Designing a nanobody against a Transfer Agent protein

The target is a Transfer Agent protein from Hyphomicrobiales, or possibly one domain of it: MANRLRGEVEAVLDGERRTLCLTLGALAELETALKADDLGALARRFGEGRLKAREAIAVIGAGLRGAGQAVGDDEVAAMRIDGGAAGFVRLVGQLLEATFEGGEA

The binder starts as this 118-residue nanobody: QVQLQESGGGLVQAGGSLRLSCAASGTTSRISLIGWYRQAPGKERELVAGIFRRGLSFYADSVKSRFTISRDNAKNTVYLQMNSLKPEDTAVYYCAARDPDSLEYGYWGQGTQVTVSS

This is the structural model for those sequences.
Amino acid sequence: MANRLRGEVEAVLDGERRTLCLTLGALAELETALKADDLGALARRFGEGRLKAREAIAVIGAGLRGAGQAVGDDEVAAMRIDGGAAGFVRLVGQLLEATFEGGEA
Amino acid sequence: QVQLQESGGGLVQAGGSLRLSCAASGTTSRISLIGWYRQAPGKERELVAGIFRRGLSFYADSVKSRFTISRDNAKNTVYLQMNSLKPEDTAVYYCAARDPDSLEYGYWGQGTQVTVSS
Repeated sequence: MANRLRGEVEAVLDGERRTLCLTLGALAELETALKADDLGALARRFGEGRLKAREAIAVIGAGLRGAGQAVGDDEVAAMRIDGGAAGFVRLVGQLLEATFEGGEA
Repeated sequence: QVQLQESGGGLVQAGGSLRLSCAASGTTSRISLIGWYRQAPGKERELVAGIFRRGLSFYADSVKSRFTISRDNAKNTVYLQMNSLKPEDTAVYYCAARDPDSLEYGYWGQGTQVTVSS
């Protein structure tokens, strides 16, 4: 059961319920994987509707690993979700929101 | 259904400031992201700034140091503070909102004119 207050998001990937969380370690991984880009640049591309597939894969993979699953990005790239591309967009948005929940306060 | 109402546009001299407001009403619990777009005559709409429900914000490079987006969740209102305005900022400014599972903004205001005179 995912806890949004702790930055966790739940999704069904390949028919299995999985927890994702962008922990501090996952965020560091993303900054490295996306080169010099910070989370603000990722949020901008997401907000512009221009999120690249590689970026979505990286976010979801880091989230799965942050929640303790030993999955690689190549495996994530092959996963399916309800709604296809739209489902992945929703999941990335949920992770971004959960990561910043209550943070501005 | 979500309705968006912009206000705060007007005529201002270069170097001046304006504050735009976007008041959201209706089924606002479904809105994850509110953005400001602008459209100058003869140009396509472009994203200016956006803000997630929980406060994460982002900006187009052209406005990053001059504009600030913020929100008041109690009033369901998003603000765009525009400082150091330039004639090239002249445009109709639109508030737009997006569902969590869409790449596209499905809800748009009617727009408010901002005119920056030299």

The site is mostly helical, spanning the target's L39 to L51 and A86 to E101. The binder's CDR2 loop lays F52 against the target's F46, L56 against F100, and F58 against A43, R44 and G47, while R54 forms a salt bridge with the target's E101. In CDR3, R98 hydrogen-bonds to the target backbone at F46 and G47, and Y105 does so at G47. Residues are numbered sequentially along each chain, without an antibody numbering scheme.

All structures and binding effects here are computed, and none is measured. Each round makes one or two swaps in the best design so far and is compared with it.

1. What comes of swapping L to I at position 56, in CDR2? The modelled interface is about as good as before. Leucine rests on the target's F100, and isoleucine also reaches L96 and E97. Both are nonpolar and equal in size, which probably lets either serve. L56 stays.

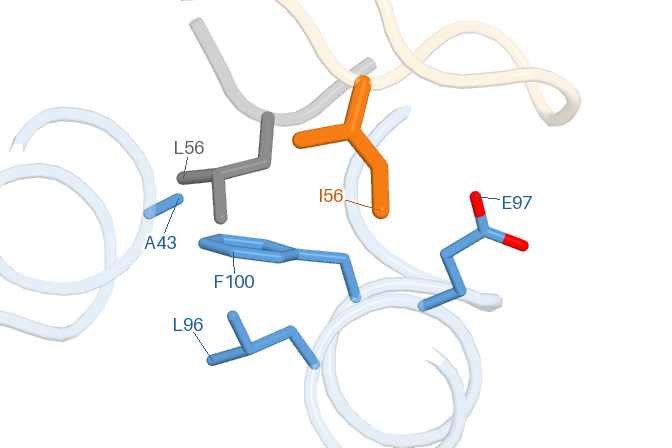
L to I at position 56 near the target's A43, L96, E97 and F100, with the old side chain gray, the new one orange and target residues blue. The close-ups each come from a single predicted structure, whose polar contacts are dashed; only those that persist from model to model count as bonds in the text.

2. How does the binder take F to V at position 52 in CDR2, together with Y to L at position 105 in CDR3? The modelled interface deteriorates sharply, and the binder can no longer be placed reliably. Valine lacks the ring that met the target's F46, and leucine has no hydroxyl to offer the G47 backbone. Either loss could be responsible, and both swaps are dropped.

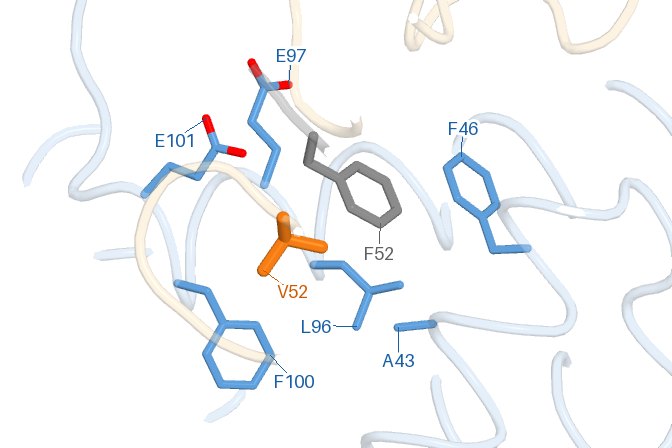
F to V at position 52, with the target's A43, F46, L96, E97, F100 and E101.

3. What about L to F at position 33 in CDR1, with S to V at position 102 in CDR3? The modelled interaction gets much weaker, with no dependable binding arrangement. L33 lay against the target's G47, and S102 only grazed V89. A ring may be too bulky at 33, but the paired swaps leave that unproven. Neither is kept.

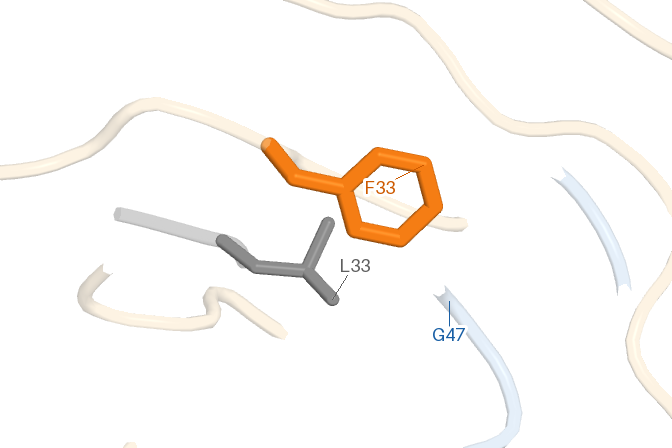
L to F at position 33, beside the target's G47.

4. What does L to Q at position 56 do? The modelled interface deteriorates, and the binder's placement becomes uncertain. A polar amide is probably a poor substitute for leucine against the nonpolar ring of the target's F100, so L56 remains.

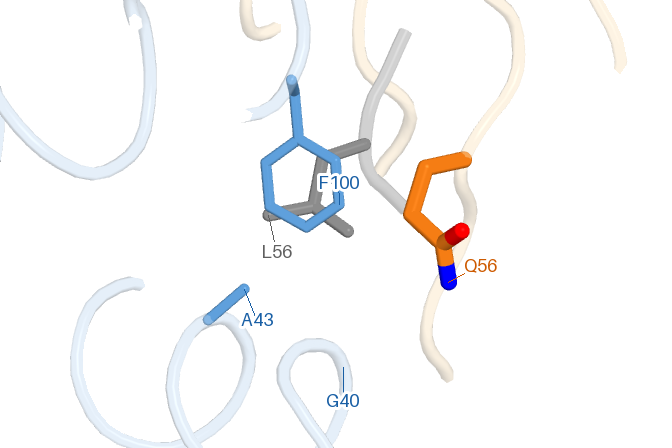
L to Q at position 56, with the target's G40, A43 and F100.

5. What follows from S to Y at position 102 and L to F at position 103, both in CDR3? The modelled interaction holds roughly level. Y102 finds no lasting partner, while F103 keeps leucine's contact with the target's V89 and trades G49 for A86. The binder's F52 gains the target's L96, but R98 loses its hydrogen bond to G47. Gains and losses may cancel, and the pair is set aside.

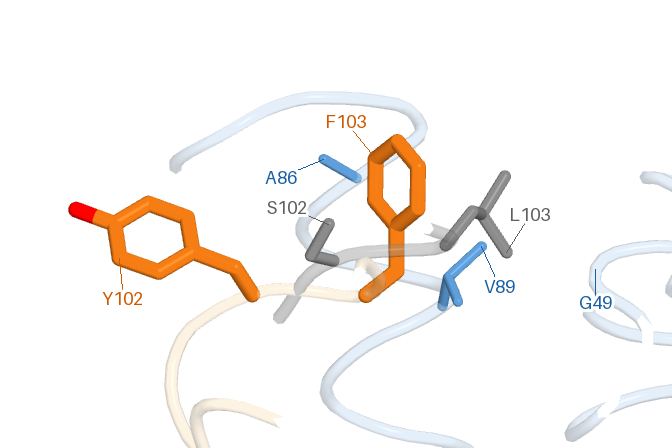
L to F at position 103 and S to Y at position 102, with the target's G49, A86 and V89.

6. How does R to P at position 53, in CDR2, turn out? The modelled interface improves, making this the best design so far. Arginine and proline both only brush the target's E97, so the contacts do not explain the gain. Proline restricts the backbone and might steady the loop, though that is conjecture.

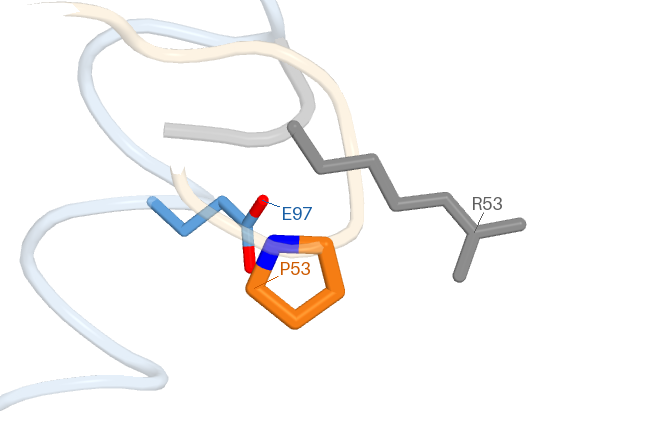
R to P at position 53, near the target's E97.

7. What happens with Y to N at position 105? The modelled interaction gets far weaker. Tyrosine both rests on the target's G47 and hydrogen-bonds to its backbone, whereas asparagine makes no stable contact. It is polar too, but apparently too short. A new bond from the binder's Y37 to the G47 backbone does not compensate, and Y105 stays.

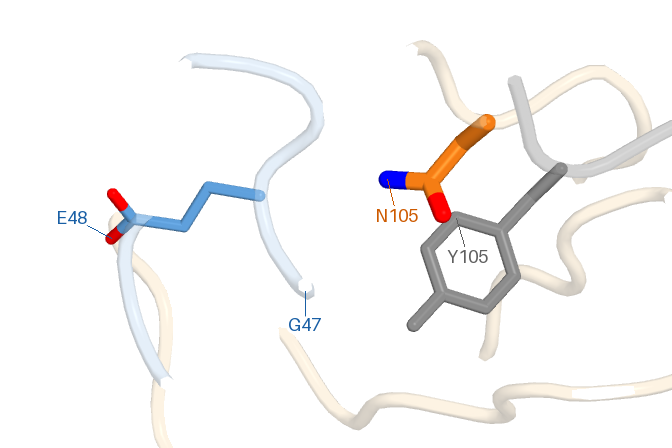
Y to N at position 105, with the target's G47 and E48.

8. And L to H at position 56? The modelled interface deteriorates. Histidine still meets the target's F100 but loses E104 and A105, which leucine reaches in the best design so far. The binder's S57 also loses its backbone hydrogen bonds to the target's G103 and A105, and new contacts elsewhere in CDR2 do not make up the difference. As with glutamine, polarity seems unwelcome here, and leucine is retained.

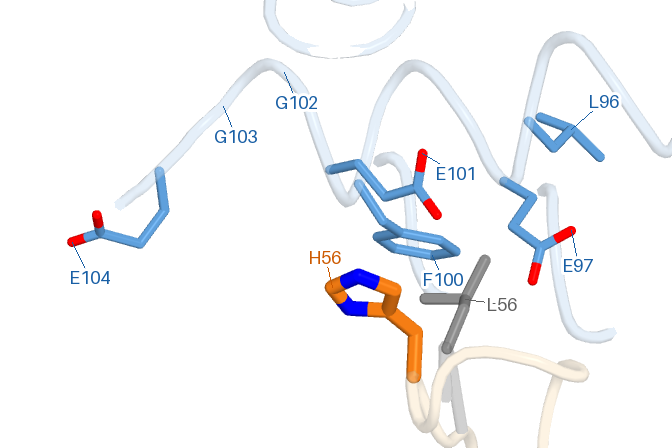
L to H at position 56, with the target's L96, E97 and F100 through E104.

9. Where does L to I at position 33 lead? The modelled interaction gets stronger, and the swap is carried forward. By now leucine only skims the target's F46 and G47, while isoleucine sits against F46. The binder's P53 also settles against the target's E97. With size unchanged, the likely advantage is shape, since isoleucine branches closer to the backbone.

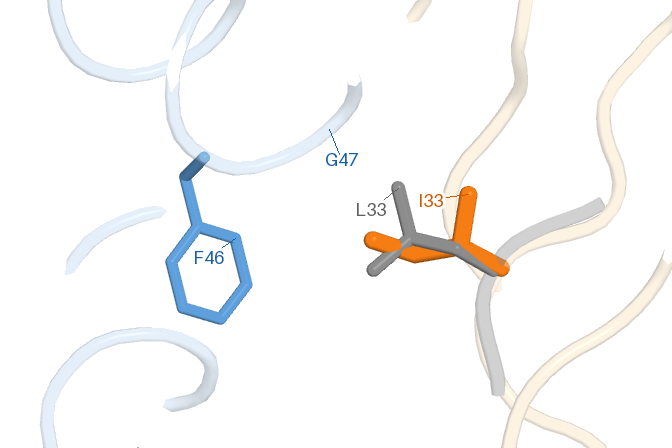
L to I at position 33, with the target's F46 and G47.

10. What is the effect of P to K at position 53, combined with D to E at position 99 in CDR3? The modelled interface improves, and both swaps enter the best design so far. Where proline leaned on the target's E97, K53 hydrogen-bonds to it through its own backbone, which in proline has no NH to donate. The binder's L56 gains the target's L39, A43 and L96. Position 99 has no consistent target contact before or after, which points toward 53, but neither swap is tested alone.

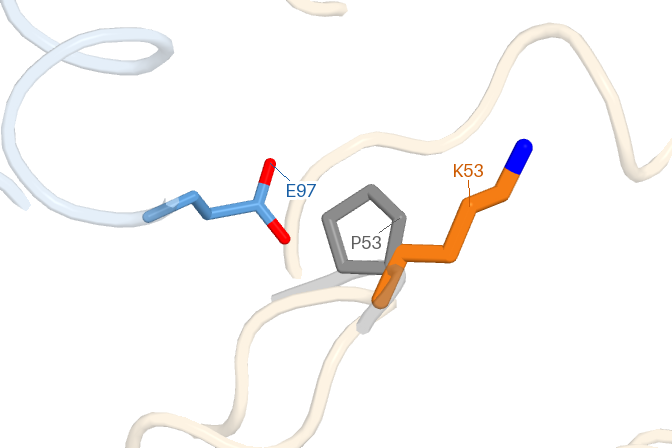
P to K at position 53, beside the target's E97.

11. How do I to V at position 33 and R to K at position 98 fare together? The modelled interaction gets weaker. The smaller valine loses hold of the target's F46. Lysine keeps the hydrogen bond to the F46 backbone but neither bonds to G47 nor lies against F46, perhaps because it lacks arginine's broad, flat tip. The cost cannot be divided between the swaps, and both are discarded.

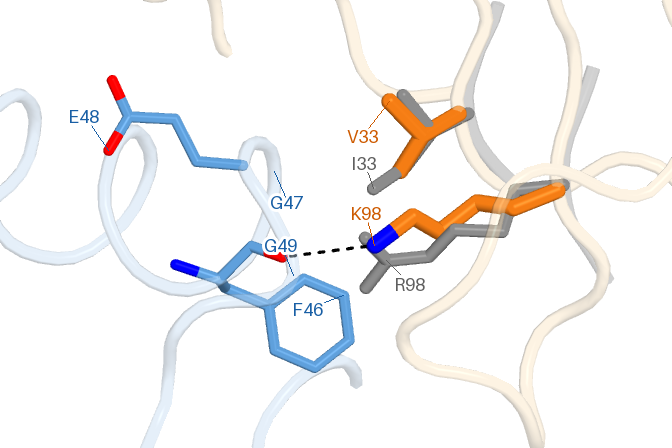
R to K at position 98 and I to V at position 33, with the target's F46, G47, E48 and G49.

12. What results from F to K at position 52 plus F to Y at position 58, both in CDR2? The modelled interface deteriorates severely, leaving no trustworthy placement. F52 lay against the target's F46 and E97, and F58 against A43, R44 and G47. A charge beside F46 could be costly, as could an extra hydroxyl in a close fit. Both phenylalanines stay.

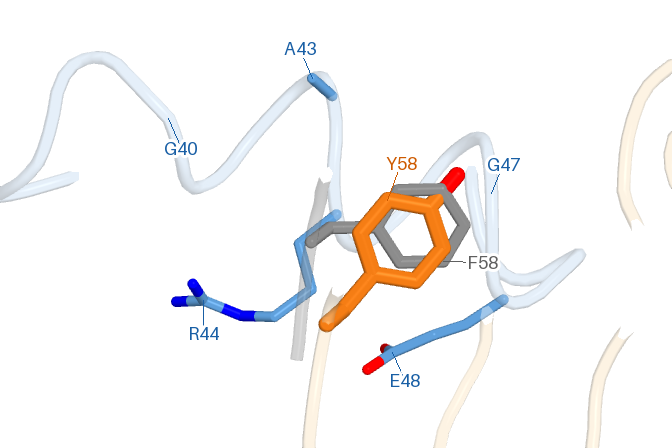
F to Y at position 58, with the target's G40, A43, R44, G47 and E48.

13. What does S to N at position 102 bring? The modelled interaction is essentially unchanged. Both small polar side chains make only glancing contact with the target's V89, suggesting a position at the edge of the interface. S102 remains.

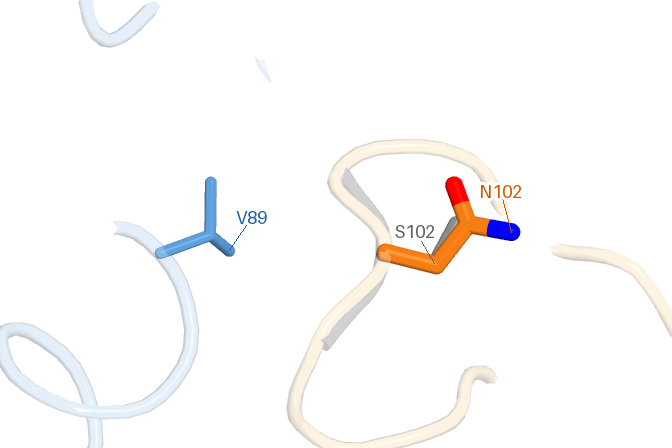
S to N at position 102, near the target's V89.

14. How about F to M at position 58, with P to V at position 100 in CDR3? The modelled interface deteriorates. Methionine keeps the target's A43, R44 and G47, and valine keeps R90, so these contacts do not account for it. Elsewhere, the binder's L56 leaves the target's L39 and A43 for E104 and A105, and R54 stops resting on the target's E101. The more rigid originals may position the loops better, and both are retained.

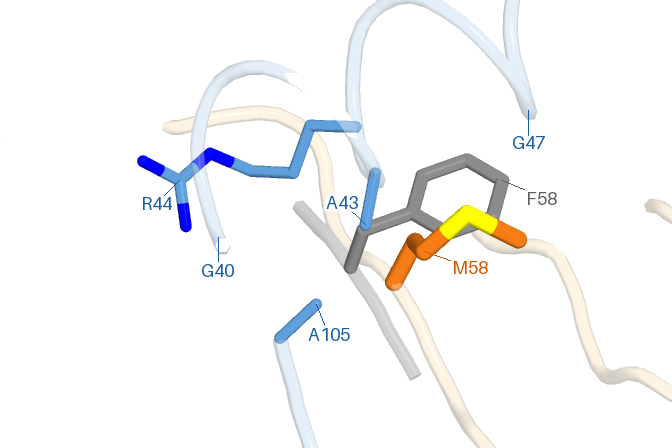
F to M at position 58, with the target's G40, A43, R44, G47 and A105.

15. What comes of R to Y at position 98? The modelled interaction gets much weaker. Tyrosine still touches the target's F46 but loses the hydrogen bonds to the F46 and G47 backbone, and the binder's D101 loses its salt bridge with the target's R90. Arginine can donate to neighbouring carbonyls at once, a role that neither tyrosine nor lysine appears to fill. R98 stays.

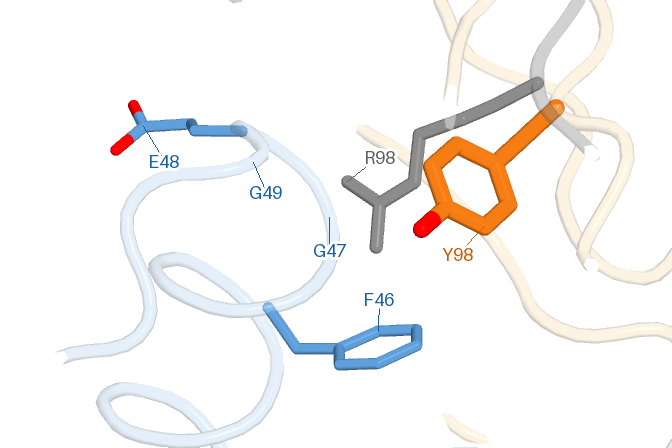
R to Y at position 98, with the target's F46, G47, E48 and G49.

16. How does G to W at position 55, in CDR2, work out? The modelled interface deteriorates. Glycine hardly reaches the target's F100, whereas tryptophan hydrogen-bonds to the target's F100 and E101 and lies against the latter. However, the binder's F52 and R54 lose their hold on the target's E97. The bulky residue seems to shift the loop toward E101 at a net cost, so G55 is kept.

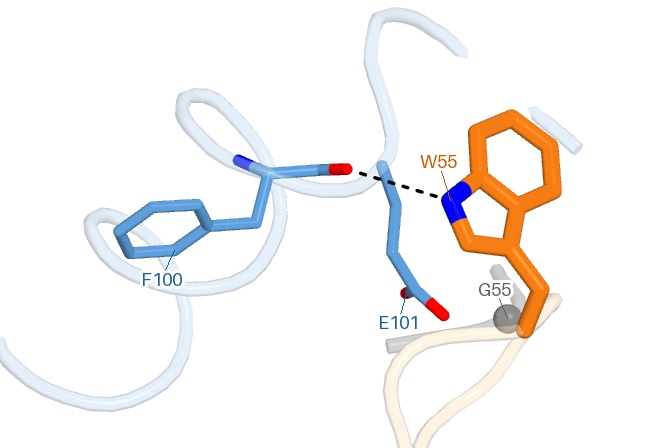
G to W at position 55, with the target's F100 and E101.

17. What does D to E at position 101, in CDR3, do? The modelled interaction stays about level. Either acid rests against the target's A86 and R90 and forms a salt bridge with R90, so the extra length seems to matter little. D101 remains.

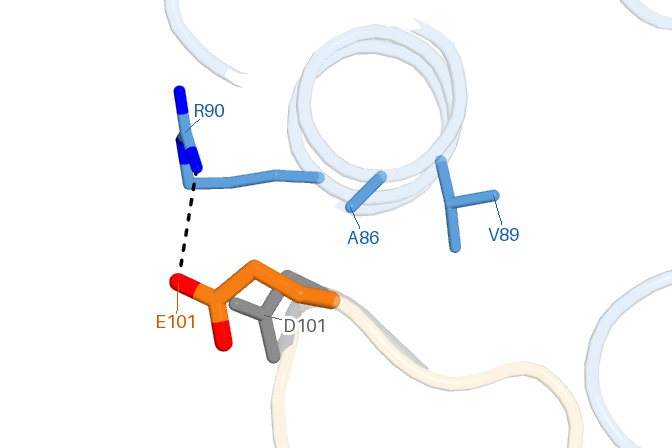
D to E at position 101, with the target's A86, V89 and R90.

The best design overall comes from round 10 and carries L to I at position 33, R to K at position 53 (by way of proline) and D to E at position 99. Its modelled interface is confidently predicted and greatly improved over the start: QVQLQESGGGLVQAGGSLRLSCAASGTTSRISIIGWYRQAPGKERELVAGIFKRGLSFYADSVKSRFTISRDNAKNTVYLQMNSLKPEDTAVYYCAAREPDSLEYGYWGQGTQVTVSS

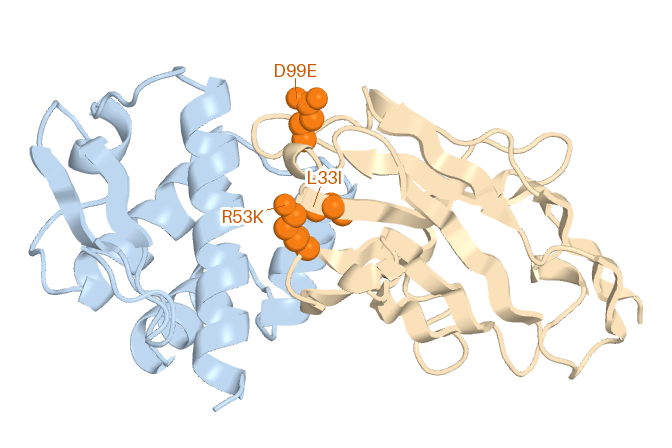
The whole final complex, with the target pale blue, the binder pale orange and side chains that differ from the start as orange spheres.

The predictions favor a binder that surrounds the target's F46 and G47. R98 and Y105 supply long side chains that hydrogen-bond to the backbone there, while I33, F52 and L103 give F46 nonpolar cover. Beside them, leucine at 56 covers the target's L39, A43, L96 and F100, and isoleucine does about as well when tried. F58 lies over the target's A43, R44 and G47. Both phenylalanines look worth keeping, although they are only ever changed alongside another swap.

Around this core, the favored design pairs opposite charges: the binder's R54 with the target's E101, its D61 with R44, and either acid at 101 with R90. R54 also sits near the like charge of the target's R4, an untested possible drawback. The backbones of the binder's K53 and R54 hydrogen-bond to the target's E97, and position 102 shows some tolerance for change.

The predictions argue against polar side chains at 56, a short one at 105, replacing arginine at 98, and bulk at 55, where added contacts come with a weaker modelled interaction.